Target, Fur family transcriptional regulator: MTEKAILLDSLRKAGLRLTPQRQAICELLAESREHPTAAMIYETLKPRFPSLSLATVYNTLEVLVRLGAVNVLGNAGDGMAHYDADTDPHINLACVSCHKIVDFPSQYVQFLDEEISATSGYRVLGARVLYYGLCPECQQKTSIARKEPDYDHRGNNA
Starting binder, an 83-residue minibinder: GRFDEIKRLAEELEPESAAKVRQFFDDAHDLEREDGSRSALLSGARFLIHSPEAFVFFGVPDEEEQERYREAARRAYRRILAQ

The target was a bacterial Fur family transcriptional regulator, one of a family of DNA-binding proteins that control gene expression. Every structure and every binding effect described here was computed from models; none was measured.

The site combined helices and loops. Its nonpolar surface included the target's Ala39, Leu54, Ala55 and Met80, with Tyr42 and Tyr58 adding aromatic rings. Around these lay polar Ser53 and Asn59, acidic Glu62, and basic Arg17, Arg22 and Arg66. The binder met this surface with helices 2, 3 and 4. Each variant below was compared with the parent, meaning the best design so far; the starting binder was the first parent.

Variant 1: positions 22, 44 and 57

The swaps were Arg22 to Ile, Gly44 to Ala and Phe57 to Trp. Binder Arg22, in helix 2, and Gly44, in helix 3, had no steady contact with the target. Phe57, in helix 4, lay against the target's Leu54.

This variant outperformed the parent in silico by a wide margin and became the new parent. Trp57 kept the contact with Leu54 and added the target's Ala39 and Tyr42, while Ile22 and Ala44 still touched nothing steadily. The larger aromatic surface of Trp probably helped, but the three swaps were not tested separately.

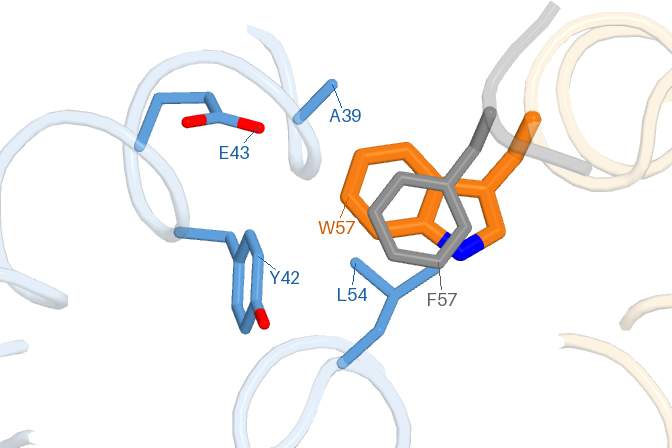
Phe57 to Trp, with the target's Ala39, Tyr42, Glu43 and Leu54; the old side chain is gray, the new one orange and the target's residues blue. Throughout, dashed lines are the polar contacts of just the one model drawn; only those that persist from model to model count as bonds in the text.

Variant 2: positions 28, 43 and 51

Here the swaps were Ala28 to Trp, Ser43 to Lys and Ser51 to Val. In the parent, Ala28 of helix 2 only grazed the target's Ala55. Ser43 of helix 3 packed against Tyr58 and Asn59 and hydrogen-bonded to Asn59 and Glu62. Ser51, in a loop, hydrogen-bonded to Tyr58.

The variant was a far poorer predicted binder, so the parent stayed. The model gave no dependable placement, leaving no new contacts to read. Two small hydroxyl side chains had been lost, and with them, probably, their hydrogen bonds; the bulk of Trp28 may also have mattered.

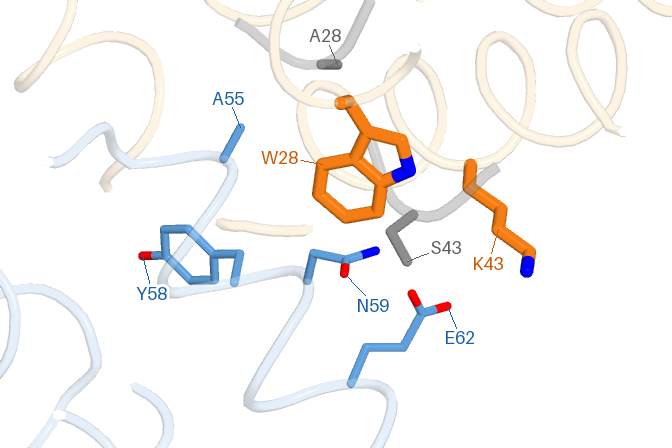
Ser43 to Lys and Ala28 to Trp, with the target's Ala55, Tyr58, Asn59 and Glu62.

Variant 3: positions 32, 39 and 47

The swaps were Glu32 to Ala, Ser39 to Asp and Phe47 to Tyr. Glu32, in helix 2, had no steady target contact. Ser39, in helix 3, hydrogen-bonded to the target's Asn59, and Phe47, in the same helix, packed on Leu54 and Tyr58.

The combination was computed to be favorable, a plain improvement, and was carried forward as the new parent. Tyr47 kept both of Phe47's partners, as expected of a similar aromatic ring. Asp39 made only slight contact with Asn59, and the unchanged Ser43 lost its packing on Tyr58. These contacts don't explain the gain.

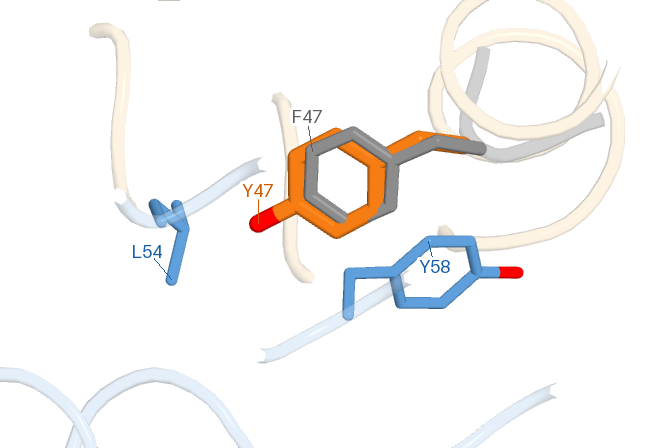
Phe47 to Tyr, with the target's Leu54 and Tyr58.

Variant 4: positions 24, 35 and 52

Phe24 to Ser, Asp35 to Leu and Pro52 to Ile were swapped together. Phe24, in helix 2, rested on the target's Leu54 and Ala55. Asp35, further along that helix, formed a salt bridge with Arg22 of the target. Pro52, in helix 4, had a marginal contact with Gly79.

The result was computed to be strongly unfavorable, and the parent was kept. No reliable binding arrangement emerged. A likely reason is that Ser24 gave up a large nonpolar ring while Leu35 gave up the negative charge facing Arg22, though the swaps can't be separated.

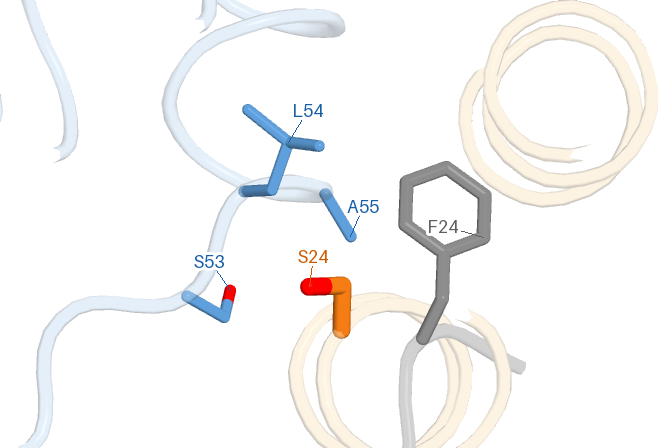
Phe24 to Ser, laid onto the parent's pose, with the target's Ser53, Leu54 and Ala55.

Variant 5: positions 24, 27 and 31

All three swaps fell in helix 2: Phe24 to Met, Asp27 to Lys and Leu31 to Tyr. Phe24 covered the target's Leu54 and Ala55, Asp27 packed on Ser53, and Leu31 packed on Thr56 and Asn59.

In silico this variant underperformed the parent by a large margin and was set aside. Its position on the target was too uncertain for contacts to be assigned. Met24 remained nonpolar but lacked the aromatic ring, which may have weakened the fit; the changes at 27 and 31 could have contributed as much.

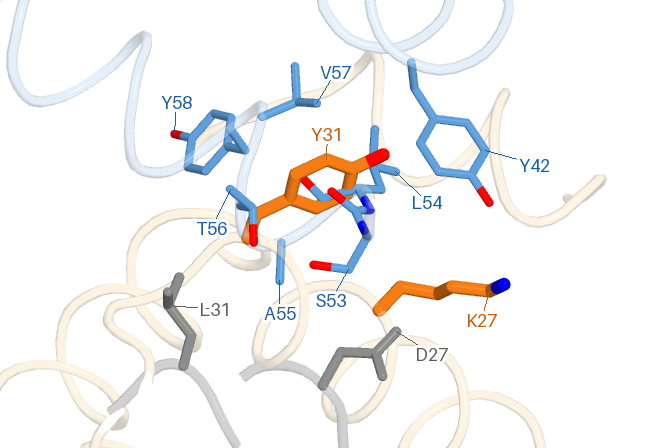
Leu31 to Tyr and Asp27 to Lys, laid onto the parent's pose, with the target's Tyr42, Ser53, Leu54, Ala55, Thr56, Val57 and Tyr58.

Variant 6: positions 24, 35 and 40

The swaps were Phe24 to Ile, Asp35 to Gln and Ala40 to Leu. Phe24 again began on the target's Leu54 and Ala55, and Asp35 was paired with Arg22. Ala40, in helix 3, just reached Asn59.

Predicted binding was far worse, and the parent remained in place. The model didn't settle on a trustworthy interface. Gln35 is polar but neutral, so losing the charge opposite Arg22 is a plausible cause, alongside the lost ring at 24 and the added bulk at 40.

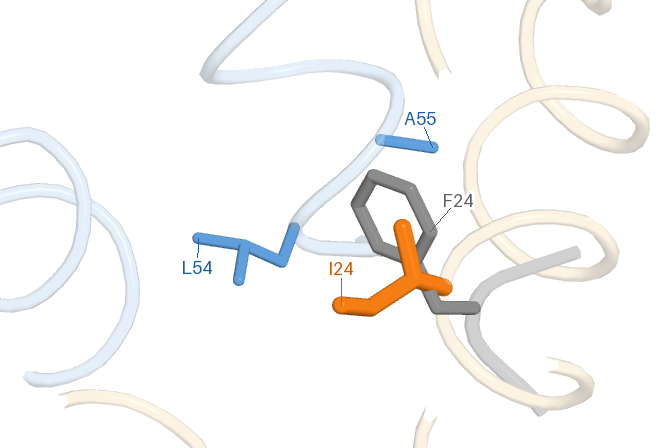
Phe24 to Ile, laid onto the parent's pose, with the target's Leu54 and Ala55.

Variant 7: positions 46, 53 and 57

This variant carried Arg46 to Lys, Glu53 to Arg and Trp57 to Asp. Arg46, in helix 3, packed on the target's Glu62 and formed a salt bridge with it, despite the like charge of nearby Arg66. In helix 4, Glu53 packed on Met80, and Trp57 covered Ala39, Tyr42 and Leu54.

It was a much poorer predicted binder than the parent, which was retained. Its contacts could not be read with confidence. Asp57 replaced a broad aromatic side chain with a small charged one against a largely nonpolar patch, a probable source of trouble, though not an isolated one.

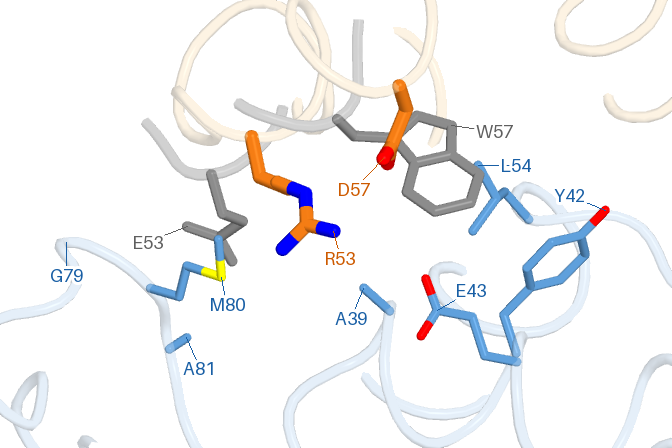
Trp57 to Asp and Glu53 to Arg, with the target's Ala39, Tyr42, Glu43, Leu54, Gly79, Met80 and Ala81.

Variant 8: positions 24, 35 and 46

The swaps were Phe24 to Met, Asp35 to Asn and Arg46 to Trp. The old side chains held three separate points: Phe24 on the target's Leu54 and Ala55, Asp35 in a salt bridge with Arg22, and Arg46 in a salt bridge with Glu62.

The computed effect was unfavorable and large, so nothing was carried forward. The predicted complex was not well defined. Both Asn35 and Trp46 are neutral, so neither could restore the charge pairing of the residue it replaced; that is the simplest inference.

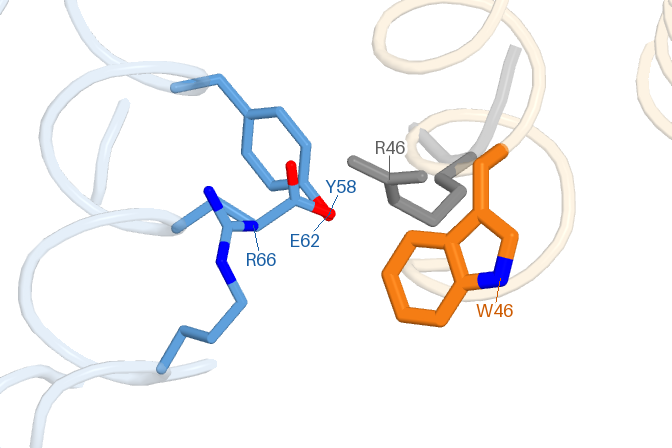
Arg46 to Trp, laid onto the parent's pose, with the target's Tyr58, Glu62 and Arg66.

Variant 9: positions 31, 46 and 53

Leu31 to Gln, Arg46 to Lys and Glu53 to Arg were combined. Leu31 packed on the target's Thr56 and Asn59, Arg46 paired with Glu62, and Glu53 lay against Met80.

This set fell far below the parent in predicted binding and was dropped. No interface could be assigned. Lys46 preserved the positive charge, so charge loss there can't be the reason; the polar Gln31 in place of nonpolar Leu, or the reversed charge at 53, is a more natural suspect.

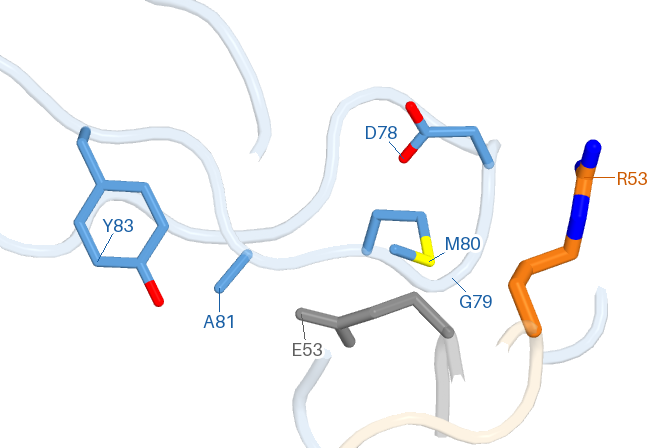
Glu53 to Arg, with the target's Asp78, Gly79, Met80, Ala81 and Tyr83.

Variant 10: positions 27, 31 and 40

The swaps were Asp27 to Glu, Leu31 to Phe and Ala40 to Ser. Asp27 packed on the target's Ser53, Leu31 on Thr56 and Asn59, and Ala40 made a faint contact with Asn59.

Despite their modest character, the swaps together were computed to be highly unfavorable, and the parent stood. The model offered no firm pose. Glu27 kept the charge and Phe31 stayed nonpolar, but both are larger than the residues they replaced, so size may be involved. The contacts don't settle the matter.

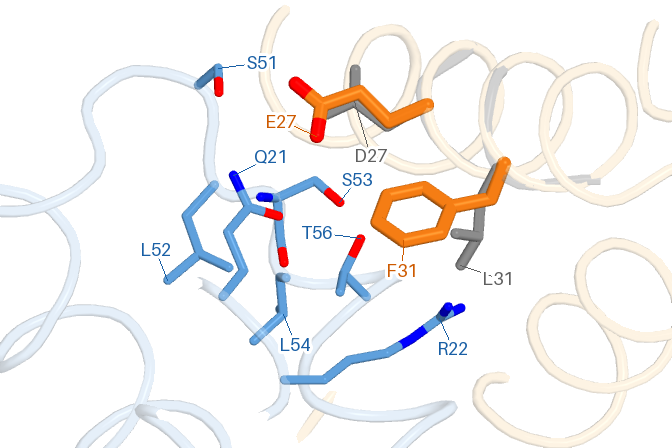
Leu31 to Phe and Asp27 to Glu, laid onto the parent's pose, with the target's Gln21, Arg22, Ser51, Leu52, Ser53, Leu54 and Thr56.

Variant 11: positions 24, 31 and 47

The swaps were Phe24 to Leu, Leu31 to Tyr and Tyr47 to Met. Phe24 sat on the target's Leu54 and Ala55, Leu31 on Thr56 and Asn59, and Tyr47 on Leu54 and Tyr58.

The variant greatly underperformed in silico, leaving the parent unchanged. Where the binder would sit remained unclear. Aromatic rings had disappeared at both 24 and 47, two positions that shared the target's Leu54, and this probably reduced the nonpolar contact there. Tyr31 may have added to the problem.

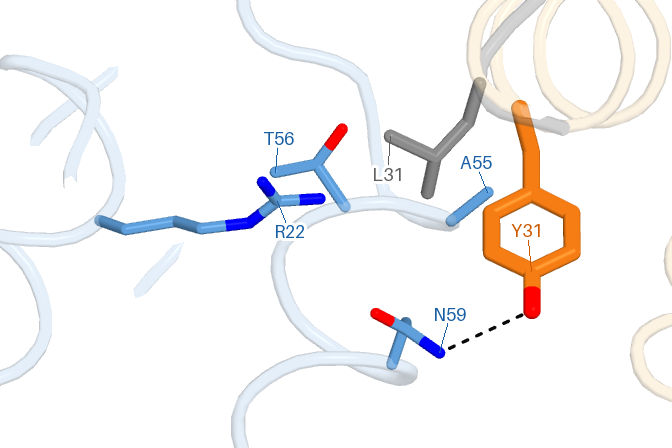
Leu31 to Tyr, with the target's Arg22, Ala55, Thr56 and Asn59.

Variant 12: positions 2, 14 and 47

The swaps were Arg2 to Tyr, Glu14 to Pro and Tyr47 to Phe. Arg2 and Glu14 both lay in loops without steady target contact. Tyr47, in helix 3, packed on the target's Leu54 and Tyr58.

The trio was a better predicted binder by a plain margin, and it became the new parent. Phe47 held the same two partners, while Tyr2 and Pro14 remained away from steady contact. The unchanged Val56 gained packing on the target's Met80. Phe is less polar than Tyr, which may suit Leu54, but the contacts assign no credit among the swaps.

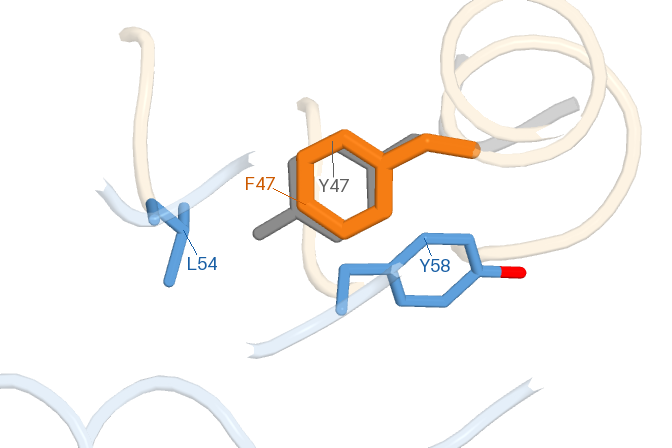
Tyr47 to Phe, with the target's Leu54 and Tyr58.

Variant 13: positions 40, 46 and 53

Ala40 to Leu, Arg46 to Gln and Glu53 to Asp were introduced. Ala40 barely met the target's Asn59, while Arg46 paired with Glu62. In this parent, the side chain of Glu53 hydrogen-bonded to the backbone of the target's Ala39 as well as packing on Met80.

The change was computed to be sharply unfavorable and was not kept. A dependable pose was again lacking. Asp53 retained the negative charge but is shorter than Glu, which may have cost reach; Gln46 also lacked the charge that had faced Glu62.

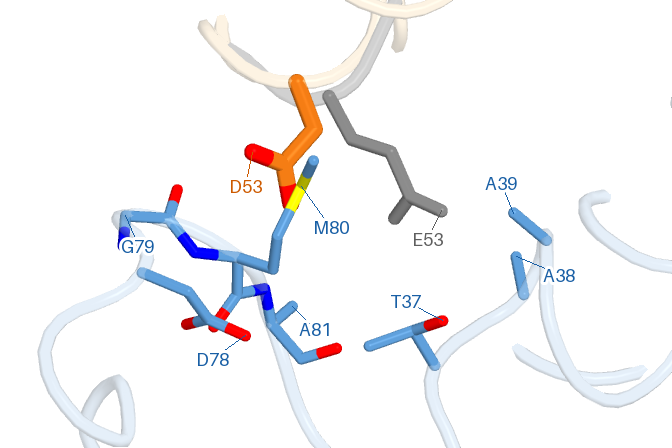
Glu53 to Asp, laid onto the parent's pose, with the target's Thr37, Ala38, Ala39, Asp78, Gly79, Met80 and Ala81.

Variant 14: positions 24, 39 and 46

The swaps were Phe24 to Ile, Asp39 to Asn and Arg46 to Ile. Phe24 packed on the target's Leu54 and Ala55. Asp39 hydrogen-bonded to Asn59 and formed a salt bridge with Arg66, and Arg46 formed one with Glu62.

By prediction this was a far weaker design, and the parent was retained. No settled contacts could be described. Asn39 and Ile46 are both uncharged, so two salt bridges had probably been forfeited at once, together with the ring at 24.

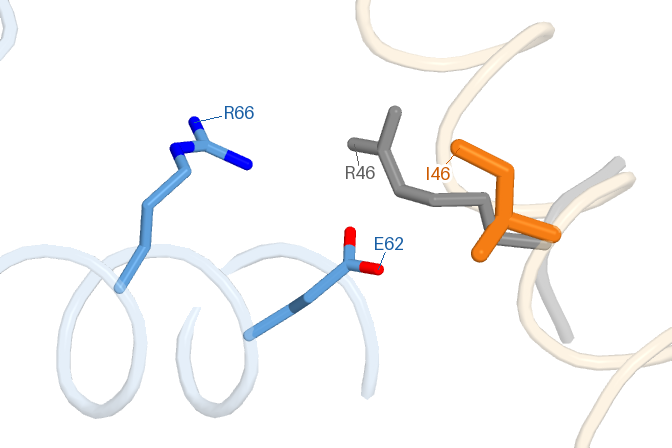
Arg46 to Ile, laid onto the parent's pose, with the target's Glu62 and Arg66.

Variant 15: positions 28, 31 and 46

This time the swaps were Ala28 to Leu, Leu31 to Thr and Arg46 to Gln. Ala28 made slight contact with the target's Ala55, Leu31 packed on Thr56 and Asn59, and Arg46 paired with Glu62.

The parent was far better in silico, so none of the swaps advanced. The modelled interface was too doubtful to interpret. Thr31 is smaller and more polar than Leu, which likely reduced nonpolar packing, but the bulkier residue at 28 and the missing charge at 46 are equally open explanations.

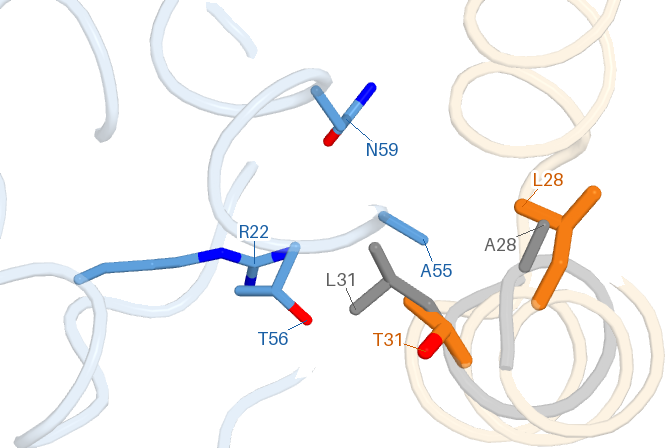
Leu31 to Thr and Ala28 to Leu, laid onto the parent's pose, with the target's Arg22, Ala55, Thr56 and Asn59.

Variant 16: positions 24, 28 and 46

The swaps were Phe24 to Leu, Ala28 to Val and Arg46 to Asn. Phe24 and Ala28 both faced the target's Ala55, closely in the first case and marginally in the second; Phe24 also packed on Leu54. Arg46 reached Glu62.

Predicted binding dropped heavily, and the parent was kept. The model did not support a definite pose. Asn46 is shorter than Arg and neutral, so it probably could not replace the salt bridge with Glu62. The swaps at 24 and 28 remain possible contributors.

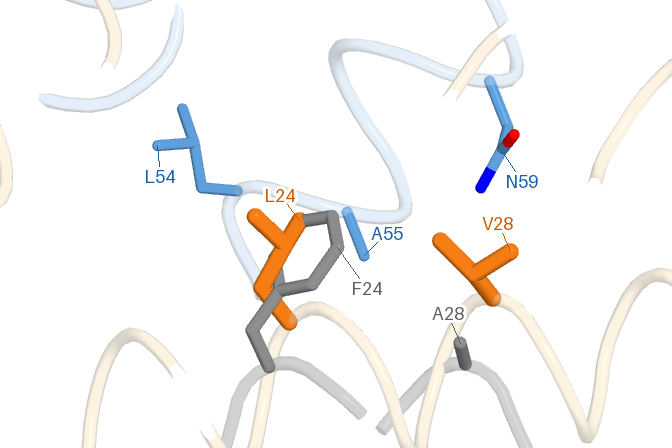
Phe24 to Leu and Ala28 to Val, with the target's Leu54, Ala55 and Asn59.

Variant 17: positions 34, 35 and 47

The swaps were Glu34 to Val, Asp35 to Glu and Phe47 to Pro. Glu34, in helix 2, had only a light contact with the target's Arg17. Asp35 formed its salt bridge with Arg22, and Phe47 packed on Leu54 and Tyr58.

The variant was a far poorer predicted binder, and the parent was not replaced. This time contacts could be followed. Val34 still brushed Arg17, and Glu35 kept the salt bridge with Arg22. Pro47 kept Tyr58 but lost Leu54. Elsewhere, Phe24 gained Tyr58, while Leu31 lost Thr56, Asp39 its hydrogen bond to Asn59, and Trp57 its contact with Ala39. Losing the aromatic ring at 47 is the likeliest reason, though not a proven one.

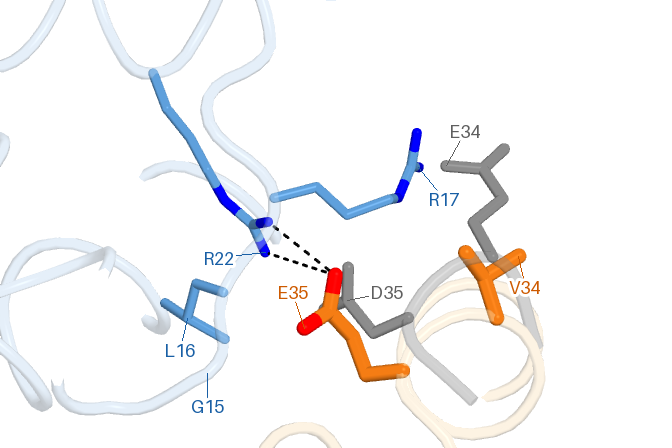
Asp35 to Glu and Glu34 to Val, with the target's Gly15, Leu16, Arg17 and Arg22.

The overall best

The best design was variant 12, computed to be far better than the starting binder. It carried Tyr2, Pro14, Ile22, Ala32, Asp39, Ala44 and Trp57, with position 47 back at its original Phe.

Final binder: GYFDEIKRLAEELPPESAAKVIQFFDDAHDLAREDGSRDALLSAARFLIHSPEAFVWFGVPDEEEQERYREAARRAYRRILAQ

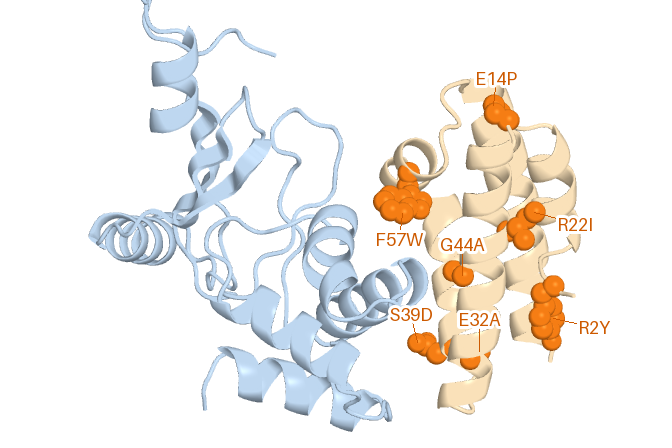
The whole final complex, with the target pale blue, the binder pale orange and the side chains that differ from the start shown as orange spheres.

What this target wants from a binder

The predictions favored a nonpolar core with charged contacts around it. Phe24, Phe47 and Trp57 met at the target's Leu54, and Trp57 also reached Ala39 and Tyr42. At 47, Phe and Tyr both appeared in improved designs, whereas Met and Pro appeared only in much poorer ones. At 24, Ser, Met, Ile and Leu all came with large predicted losses, so an aromatic ring is the safer choice. Leu31 is best left alone: larger, polar and smaller replacements all accompanied losses.

An acidic residue at 35 suited the target's Arg22; Glu preserved that salt bridge, though in a losing combination. Asp39 faced Arg66, and Arg46 faced Glu62. Even Lys at 46 came with losses, so positive charge alone may not suffice there. Glu53 is worth keeping for Met80 and the backbone of Ala39, as are Ser43 and Ser51 for their hydrogen bonds.

The predictions advise against bulk at Ala28 and changes at Asp27 or Ala40, and against neutral residues where salt bridges form. Most of these swaps were tested in groups of three, so the lessons about single positions remain provisional.